The target was a DUF3168 domain-containing protein.

Target sequence: MAKTSKQIQGDVYRLLKNSTLSSMISGDVYRGDGKTSNRPRDSRKEDAVVIFTSGLSGDIQTGVVTVNIYVPDVDPYDNGVFVEDGQRAEEIERLANDWVNSLTADKSCYKFRLQQTIYTEAEPDINQHFIVVKLHYEFFGSDDAPLNIK

Starting minibinder: SEKEERMAFLEILKELKEKFIEELKKILPEDLIKEIEEFFKKQYEKAKKGSDKAVKKLKNLVYLMSRIATDDKNGQSSKAFVKELKELLKQ

This is the structural model for those sequences.
């Protein structure tokens, strides 16, 4: 009936895994917990990491799943200074926005929307940036049929 | 099921391939376009039979096609991605 954090994370993972967004990045889709993930430490590929962030129980379960999509930095002047690949980050933000919009077309027990505007954040320790998608979910698979109490 | 999910993903890859092939016909030589089509057909049949490696090759093909088309549209060189594409087609 009700779903757990791992089940909700898994559902979003599978939705992203089977999407145009995942088809148009160089790497793969992984699960993470915000501190660790199955993404290889030395990856220089554009990888997505799906993280269960929060959830509230109730007749309709609601919460947030975060998707971080990594983009390696570039050294445009060949001087050892790495900066954001702004053009690629902009393209991935657009692809991610399209993906979120497409989720309303799925015939599922979920209703998805953006919790926040999609944005890009630095990961300077690895000379990468990542696109942040805060996906708000509502899960309607709980039994919310009204009791016929008169 | 896992099979239904694989077939759904393969259909996405096929649709994207058809979209990008029309853009790439304007950029790439006709013989390379024919190689892409033959490679896709071969790997698609393997992927339908359950080959995870074939699914990954198809995804990599679609990714490279998308990068070549996008970089050309933005006035950027796609030579590196074309080289990667040619290496993939040899597999």
């Amino acid at each position: 009936m009700a779903k757990t954090s791992k089940q909700i994370q898994g559902d979003v993972y599978r939705l992203l895994k089977n999407s145009t967004l995942s088809s148009m990045i160089s790497g793969d889709v992984y699960r993470g917990d915000g501190k660790t993930s199955n993404r290889p430490r030395d990856s220089r590929k554009e990888d997505a990491v799906v993280i269960f962030t929060s959830g509230l129980s109730g007749d309709i379960q609601t919460g947030v799943v975060t998707v971080n999509i990594y983009v390696p930095d570039v050294d445009p002047y060949d001087n050892g200074v790495f900066v954001e690949d702004g053009q690629r980050a902009e393209e991935i933000e657009r692809l991610a926005n399209d993906w979120v919009n497409s989720l309303t077309a799925d015939k599922s027990c979920y209703k998805f929307r953006l919790q926040q505007t999609i944005y890009t954040e630095a990961e300077p320790d690895i000379n990468q940036h990542f696109i942040v998608v805060k996906l708000h979910y509502e899960f309607f698979g709980s039994d919310d049929a009204p009791l016929n109490i008169k | 099921s896992e099979k239904e999910e694989r077939m759904a993903f393969l259909e996405i890859l096929k649709e994207l391939k058809e979209k990008f092939i029309e853009e790439l016909k304007k950029i790439l030589p006709e013989d390379l376009i024919k190689e892409i089509e033959e490679f896709f057909k071969k790997q698609y049949e393997k992927a339908k039979k359950g080959s995870d490696k074939a699914v990954k090759k198809l995804k990599n093909l679609v990714y490279l096609m998308s990068r070549i088309a996008t970089d050309d549209k933005n006035g950027q060189s796609s030579k590196a991605f074309v080289k990667e594409l040619k290496e993939l087609l040899k597999q």

All structures and effects on binding described here were computed, not measured.

## Design 1: L13K/L16D

Introducing L13K/L16D was predicted to raise binding, and this design became the current lead. On binder helix 1, Leu13 had only grazed target Ser23, while Leu16 rested against target Thr20. Lys13 now hydrogen-bonded to the target's Ser22 and Ser23, and Asp16 to its Thr20 and Ser23. Some neighbouring packing was lost, but polar partners apparently suited this hydroxyl-rich patch better than leucines.

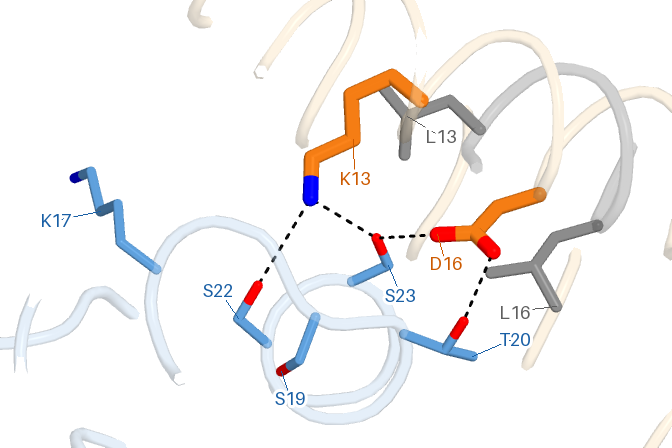
L13K and L16D beside target Thr20, Ser22 and Ser23, with old side chains gray, new ones orange and target residues blue. Throughout, dashed lines are the polar contacts of just the one model drawn; the description keeps to bonds found in a majority of the models.

## Design 2: D16S/S66I/R67E

Under D16S/S66I/R67E, the modelled affinity moved sharply downward. The binder could not be placed reliably, so only the old contacts offered clues. Asp16 had supplied hydrogen bonds, while on helix 3 Ser66 lay against target Met24 and Arg67 paired with target Glu46. Reversing that charge may have introduced repulsion, although the three effects could not be separated.

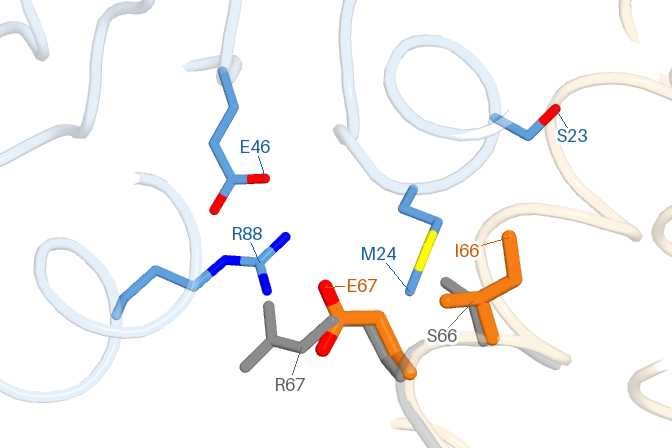
R67E and S66I laid onto the earlier pose, with target Met24, Glu46 and Arg88.

## Design 3: Y63F/S66N

The predicted consequence of Y63F/S66N was weakened binding. On helix 3, Phe63 kept the tyrosine's contacts with target Met24, Ile25 and Ser26, and Asn66 still met Met24. Packing around target Ser23 increased, whereas binder Thr70 lost contact with target Glu91. These small differences did not clearly explain the decline.

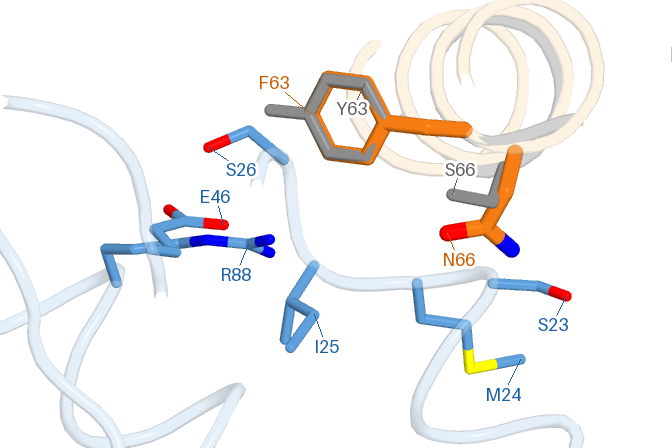
Y63F and S66N with target Met24, Ile25 and Ser26.

## Design 4: I12S/K13Y

The pair I12S/K13Y was classed as affinity-reducing in the prediction. Ser12 retained the isoleucine's contact with target Asn18 and added a hydrogen bond to its backbone, and binder Glu5 gained a salt bridge to target Arg14. Tyr13, however, merely brushed target Ser23. Losing the lysine's hydrogen bonds to target Ser22 and Ser23 probably outweighed the gains.

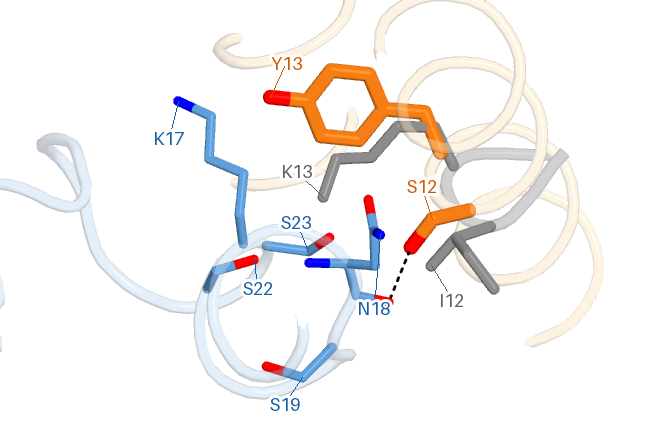
I12S and K13Y with target Asn18, Ser22 and Ser23.

## Design 5: I12N/D16Q/K59S

In the I12N/D16Q/K59S variant, the computed association was weaker than in the current lead. Ile12 had touched target Asn18, Asp16 had bonded to target Thr20 and Ser23, and Lys59 had reached from helix 3 to the target backbone at Ser22, Ile25 and Gly27. The binder shifted, and none of the replacements held a lasting contact. Serine was presumably too short to stand in for the lysine.

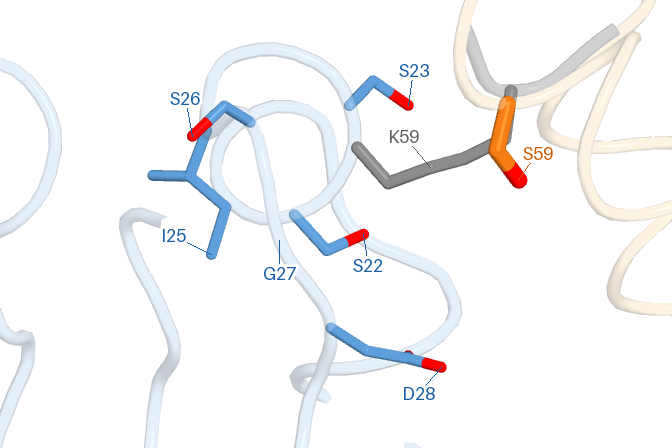
K59S with target Ser22, Ile25 and Gly27.

## Design 6: K19Y/S66W

Introducing K19Y/S66W was expected to lower binding substantially. On helix 1, Tyr19 lost the lysine's marginal contact with target Thr20. Trp66 kept the serine's contact with target Met24 and extended to target Leu95, but binder Thr70 parted from target Glu91. The bulky indole may have disturbed the seating of helix 3, though Tyr19 could also have contributed.

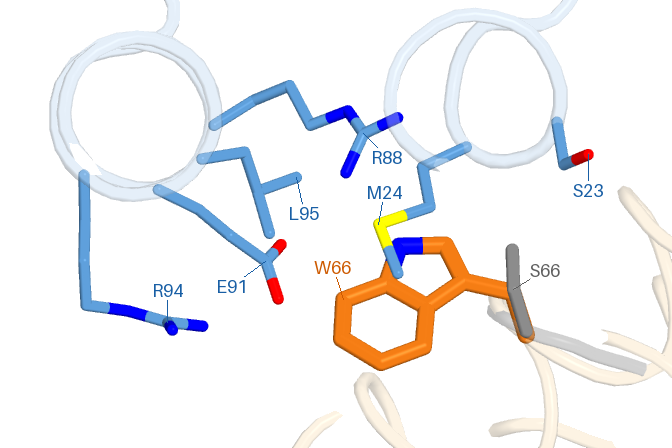
S66W with target Met24, Glu91 and Leu95.

## Design 7: Y63H/S66I/Q76H

Under Y63H/S66I/Q76H, predicted affinity fell steeply. No dependable arrangement of the complex emerged. In the current lead, Tyr63 and Ser66 both lay against target Met24, and Gln76, in a binder loop, hydrogen-bonded to target Gln87. A smaller, more polar ring and a branched neighbour may have fitted poorly around Met24.

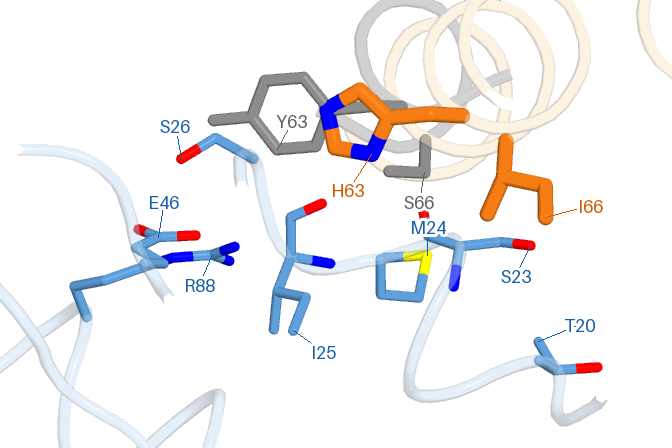
Y63H and S66I with target Met24, Ile25 and Ser26.

## Design 8: K13Q/V62N/R67Y

The computed consequence of K13Q/V62N/R67Y was greatly weakened binding. The binder's position was too uncertain for new contacts to be assigned. Val62 had only skimmed target Ser23, whereas Lys13 had bonded to target Ser22 and Ser23, and Arg67 to target Glu46. Removing those positively charged side chains was therefore a plausible cause.

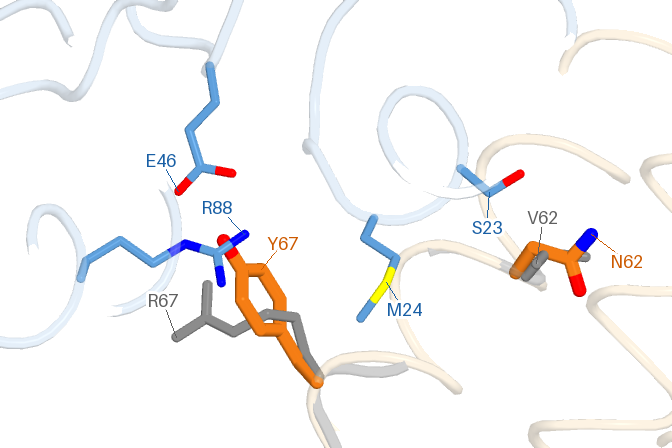
R67Y and V62N laid onto the earlier pose, with target Ser23, Glu46 and Arg88.

## Design 9: K59A/V62A/Y63F

The combination K59A/V62A/Y63F was predicted to be strongly affinity-reducing. It yielded no trustworthy placement on the target. All three mutations trimmed helix 3, removing the amine that bonded to the target backbone, part of the side chain near target Ser23, and the hydroxyl of the ring beside target Met24. The lost amine seemed a likely contributor, but was not tested alone.

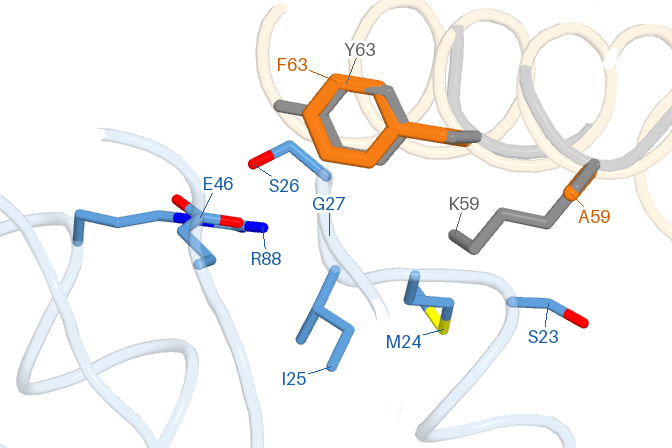
Y63F and K59A laid onto the earlier pose, with target Met24, Ile25, Ser26 and Gly27.

## Design 10: F20L/Q76H

In the F20L/Q76H variant, modelled binding was weaker than in the current lead. Phe20 on helix 1 had leaned on target Met24, whereas the smaller Leu20 found no consistent partner. His76 stayed against target Gln87 but lacked the glutamine's hydrogen bond. Either loss could have accounted for the result.

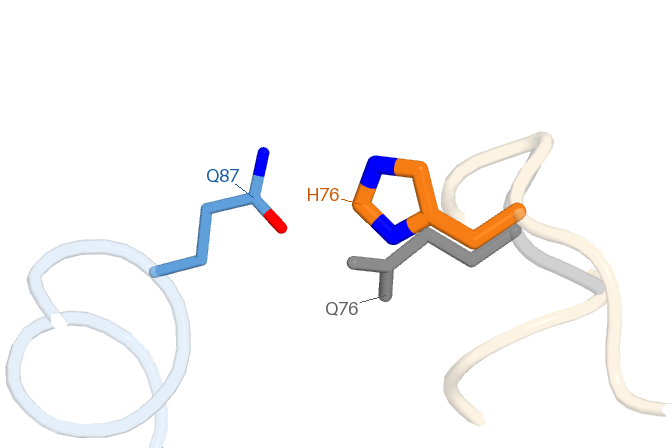
Q76H with target Gln87.

## Design 11: K56Q/K59Q/T70N

Introducing K56Q/K59Q/T70N lowered predicted binding. On helix 3, Gln56 removed a positive charge close to target Lys45, which should in principle have helped. Gln59, however, bonded to the target backbone only at Ser22 and Ile25, losing Gly27, and Asn70 met target Glu91 more loosely than threonine had. These losses appeared to exceed any relief of repulsion.

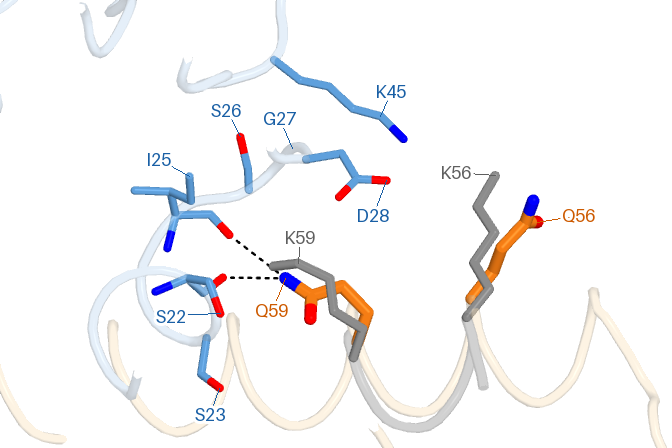
K59Q and K56Q with target Ser22, Ile25, Gly27 and Lys45.

## Design 12: F9L/F20H/K59H

Under F9L/F20H/K59H, the computed affinity dropped markedly. The binder adopted a different pose, in which Leu9 and His20 no longer made the phenylalanines' respective contacts with target Lys17 and Met24. His59 lay against Met24 and bonded to its backbone, in place of the lysine's wider network. Altering contacts on both helices at once may have undermined the original arrangement.

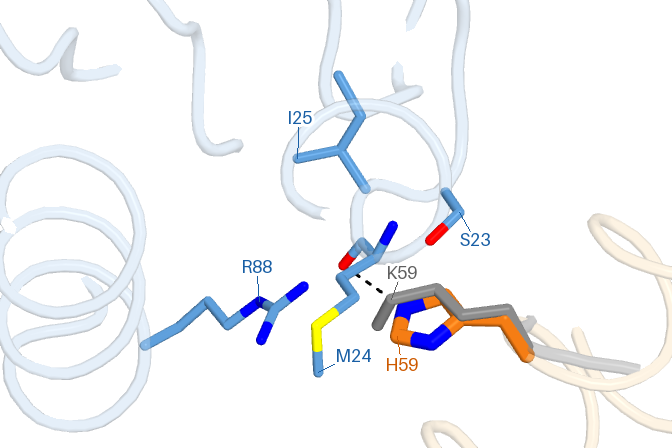
K59H with target Ser23, Met24 and Ile25, the old binder laid onto the new pose.

## Design 13: K13S/D16Q

The expected consequence of K13S/D16Q was much weaker binding. Ser13 made no stable contact, and Gln16 touched target Thr20 without hydrogen bonding. Both positions thus lost their bonds to the target's patch of Thr20, Ser22 and Ser23. Polarity alone seemed insufficient, suggesting that the lysine's reach, the aspartate's compact carboxylate or both mattered.

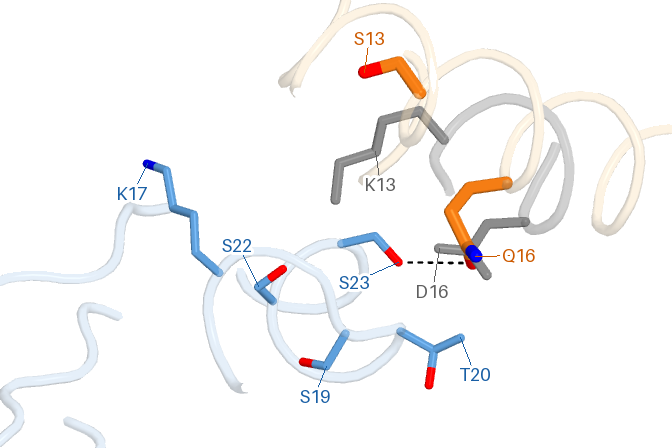
D16Q and K13S with target Thr20, Ser22 and Ser23.

## Design 14: F9T/V62L/N74R

The combination F9T/V62L/N74R was predicted to be affinity-enhancing, and this design became the current lead. Thr9 exchanged the phenylalanine's contact with target Lys17 for a hydrogen bond to target Asn18. The longer Leu62 settled against target Ser23, which valine had scarcely reached. Arg74 turned a glancing contact with target Glu91 into a salt bridge, despite the like charge of target Arg94 nearby.

Binder Phe20 also gained packing against target Thr20 and Ser23, and the backbone of binder Tyr63 bonded to that of Ser23. Together these changes suggested a closer fit, for which no single mutation could be credited.

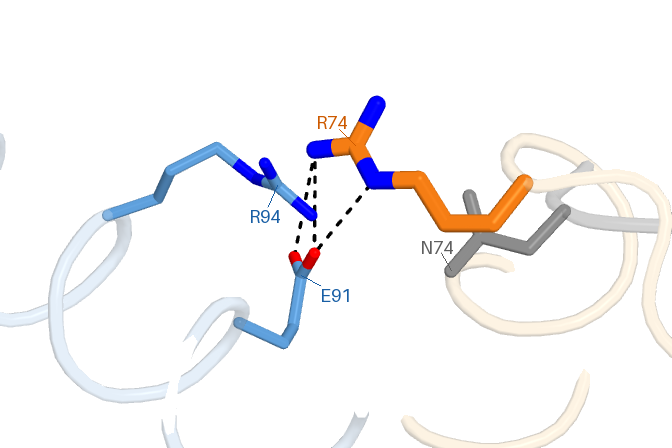
N74R with target Glu91 and Arg94.

## Design 15: I12S/E38K/L58I

In the I12S/E38K/L58I variant, predicted binding was stronger than in the current lead, which it replaced. Ser12 added a hydrogen bond to the backbone of target Asn18, and binder Glu5 formed a salt bridge with target Arg14. Both features had accompanied I12S in design 4, but here Lys13 was retained. Positions 38 and 58, on helices 2 and 3, had no persistent target contact before or after. Ser12 was thus the likeliest contributor, although indirect effects of the others remained possible.

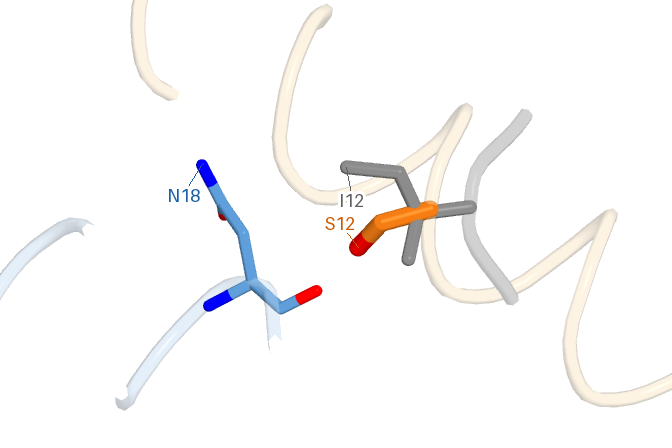
I12S with target Asn18.

## Design 16: E5V/F20L

Introducing E5V/F20L was predicted to lower binding severely. Val5 could not maintain the salt bridge to target Arg14. Leu20 only grazed target Met24, whereas the phenylalanine had covered the target's Thr20, Ser23 and Met24, and binder Lys19 lost a hydrogen bond to Thr20. As in design 10, leucine appeared a poor substitute for the ring, though neither design isolated it.

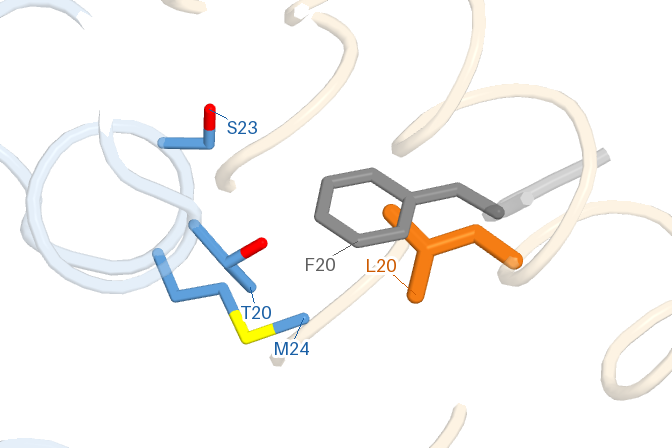
F20L with target Thr20, Ser23 and Met24.

## The resulting binder and the target's preferences

Design 15 was the best overall, with predicted binding far better than that of the starting minibinder. It carried F9T/I12S/L13K/L16D/E38K/L58I/V62L/N74R.

Final sequence: SEKEERMATLESKKEDKEKFIEELKKILPEDLIKEIEKFFKKQYEKAKKGSDKAVKKIKNLLYLMSRIATDDKRGQSSKAFVKELKELLKQ

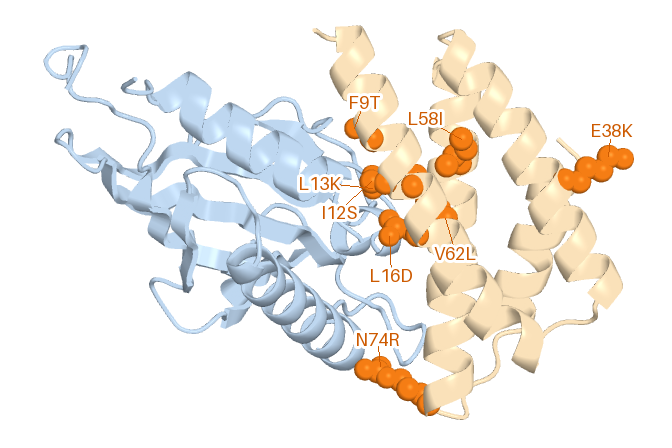
The final complex, with the target pale blue, the binder pale orange and side chains that differ from the start as orange spheres.

The predictions favoured a binder whose helices 1 and 3 enclosed the target stretch from Asn18 to Gly27. On helix 1, they preferred Lys13 and Asp16 as hydrogen-bond partners for target Thr20, Ser22 and Ser23, with aromatic Phe20 against target Met24. Small hydroxyl side chains at positions 9 and 12 suited target Asn18, and acidic Glu5 complemented target Arg14.

On helix 3, the favoured arrangement had the long Lys59 reaching the target backbone, Leu62 against target Ser23, and Tyr63 with a small Ser66 beside target Met24. Thr70 and Arg74 engaged target Glu91, while Gln76 in the loop bonded to target Gln87. Arg67 was retained, although its salt bridge was absent from the final model.

The predictions disfavoured neutral replacements for binder Lys13, Asp16 or Lys59, smaller residues at positions 20 and 63, and larger ones at position 66. Because every design changed several residues, these preferences were inferred from combinations of mutations.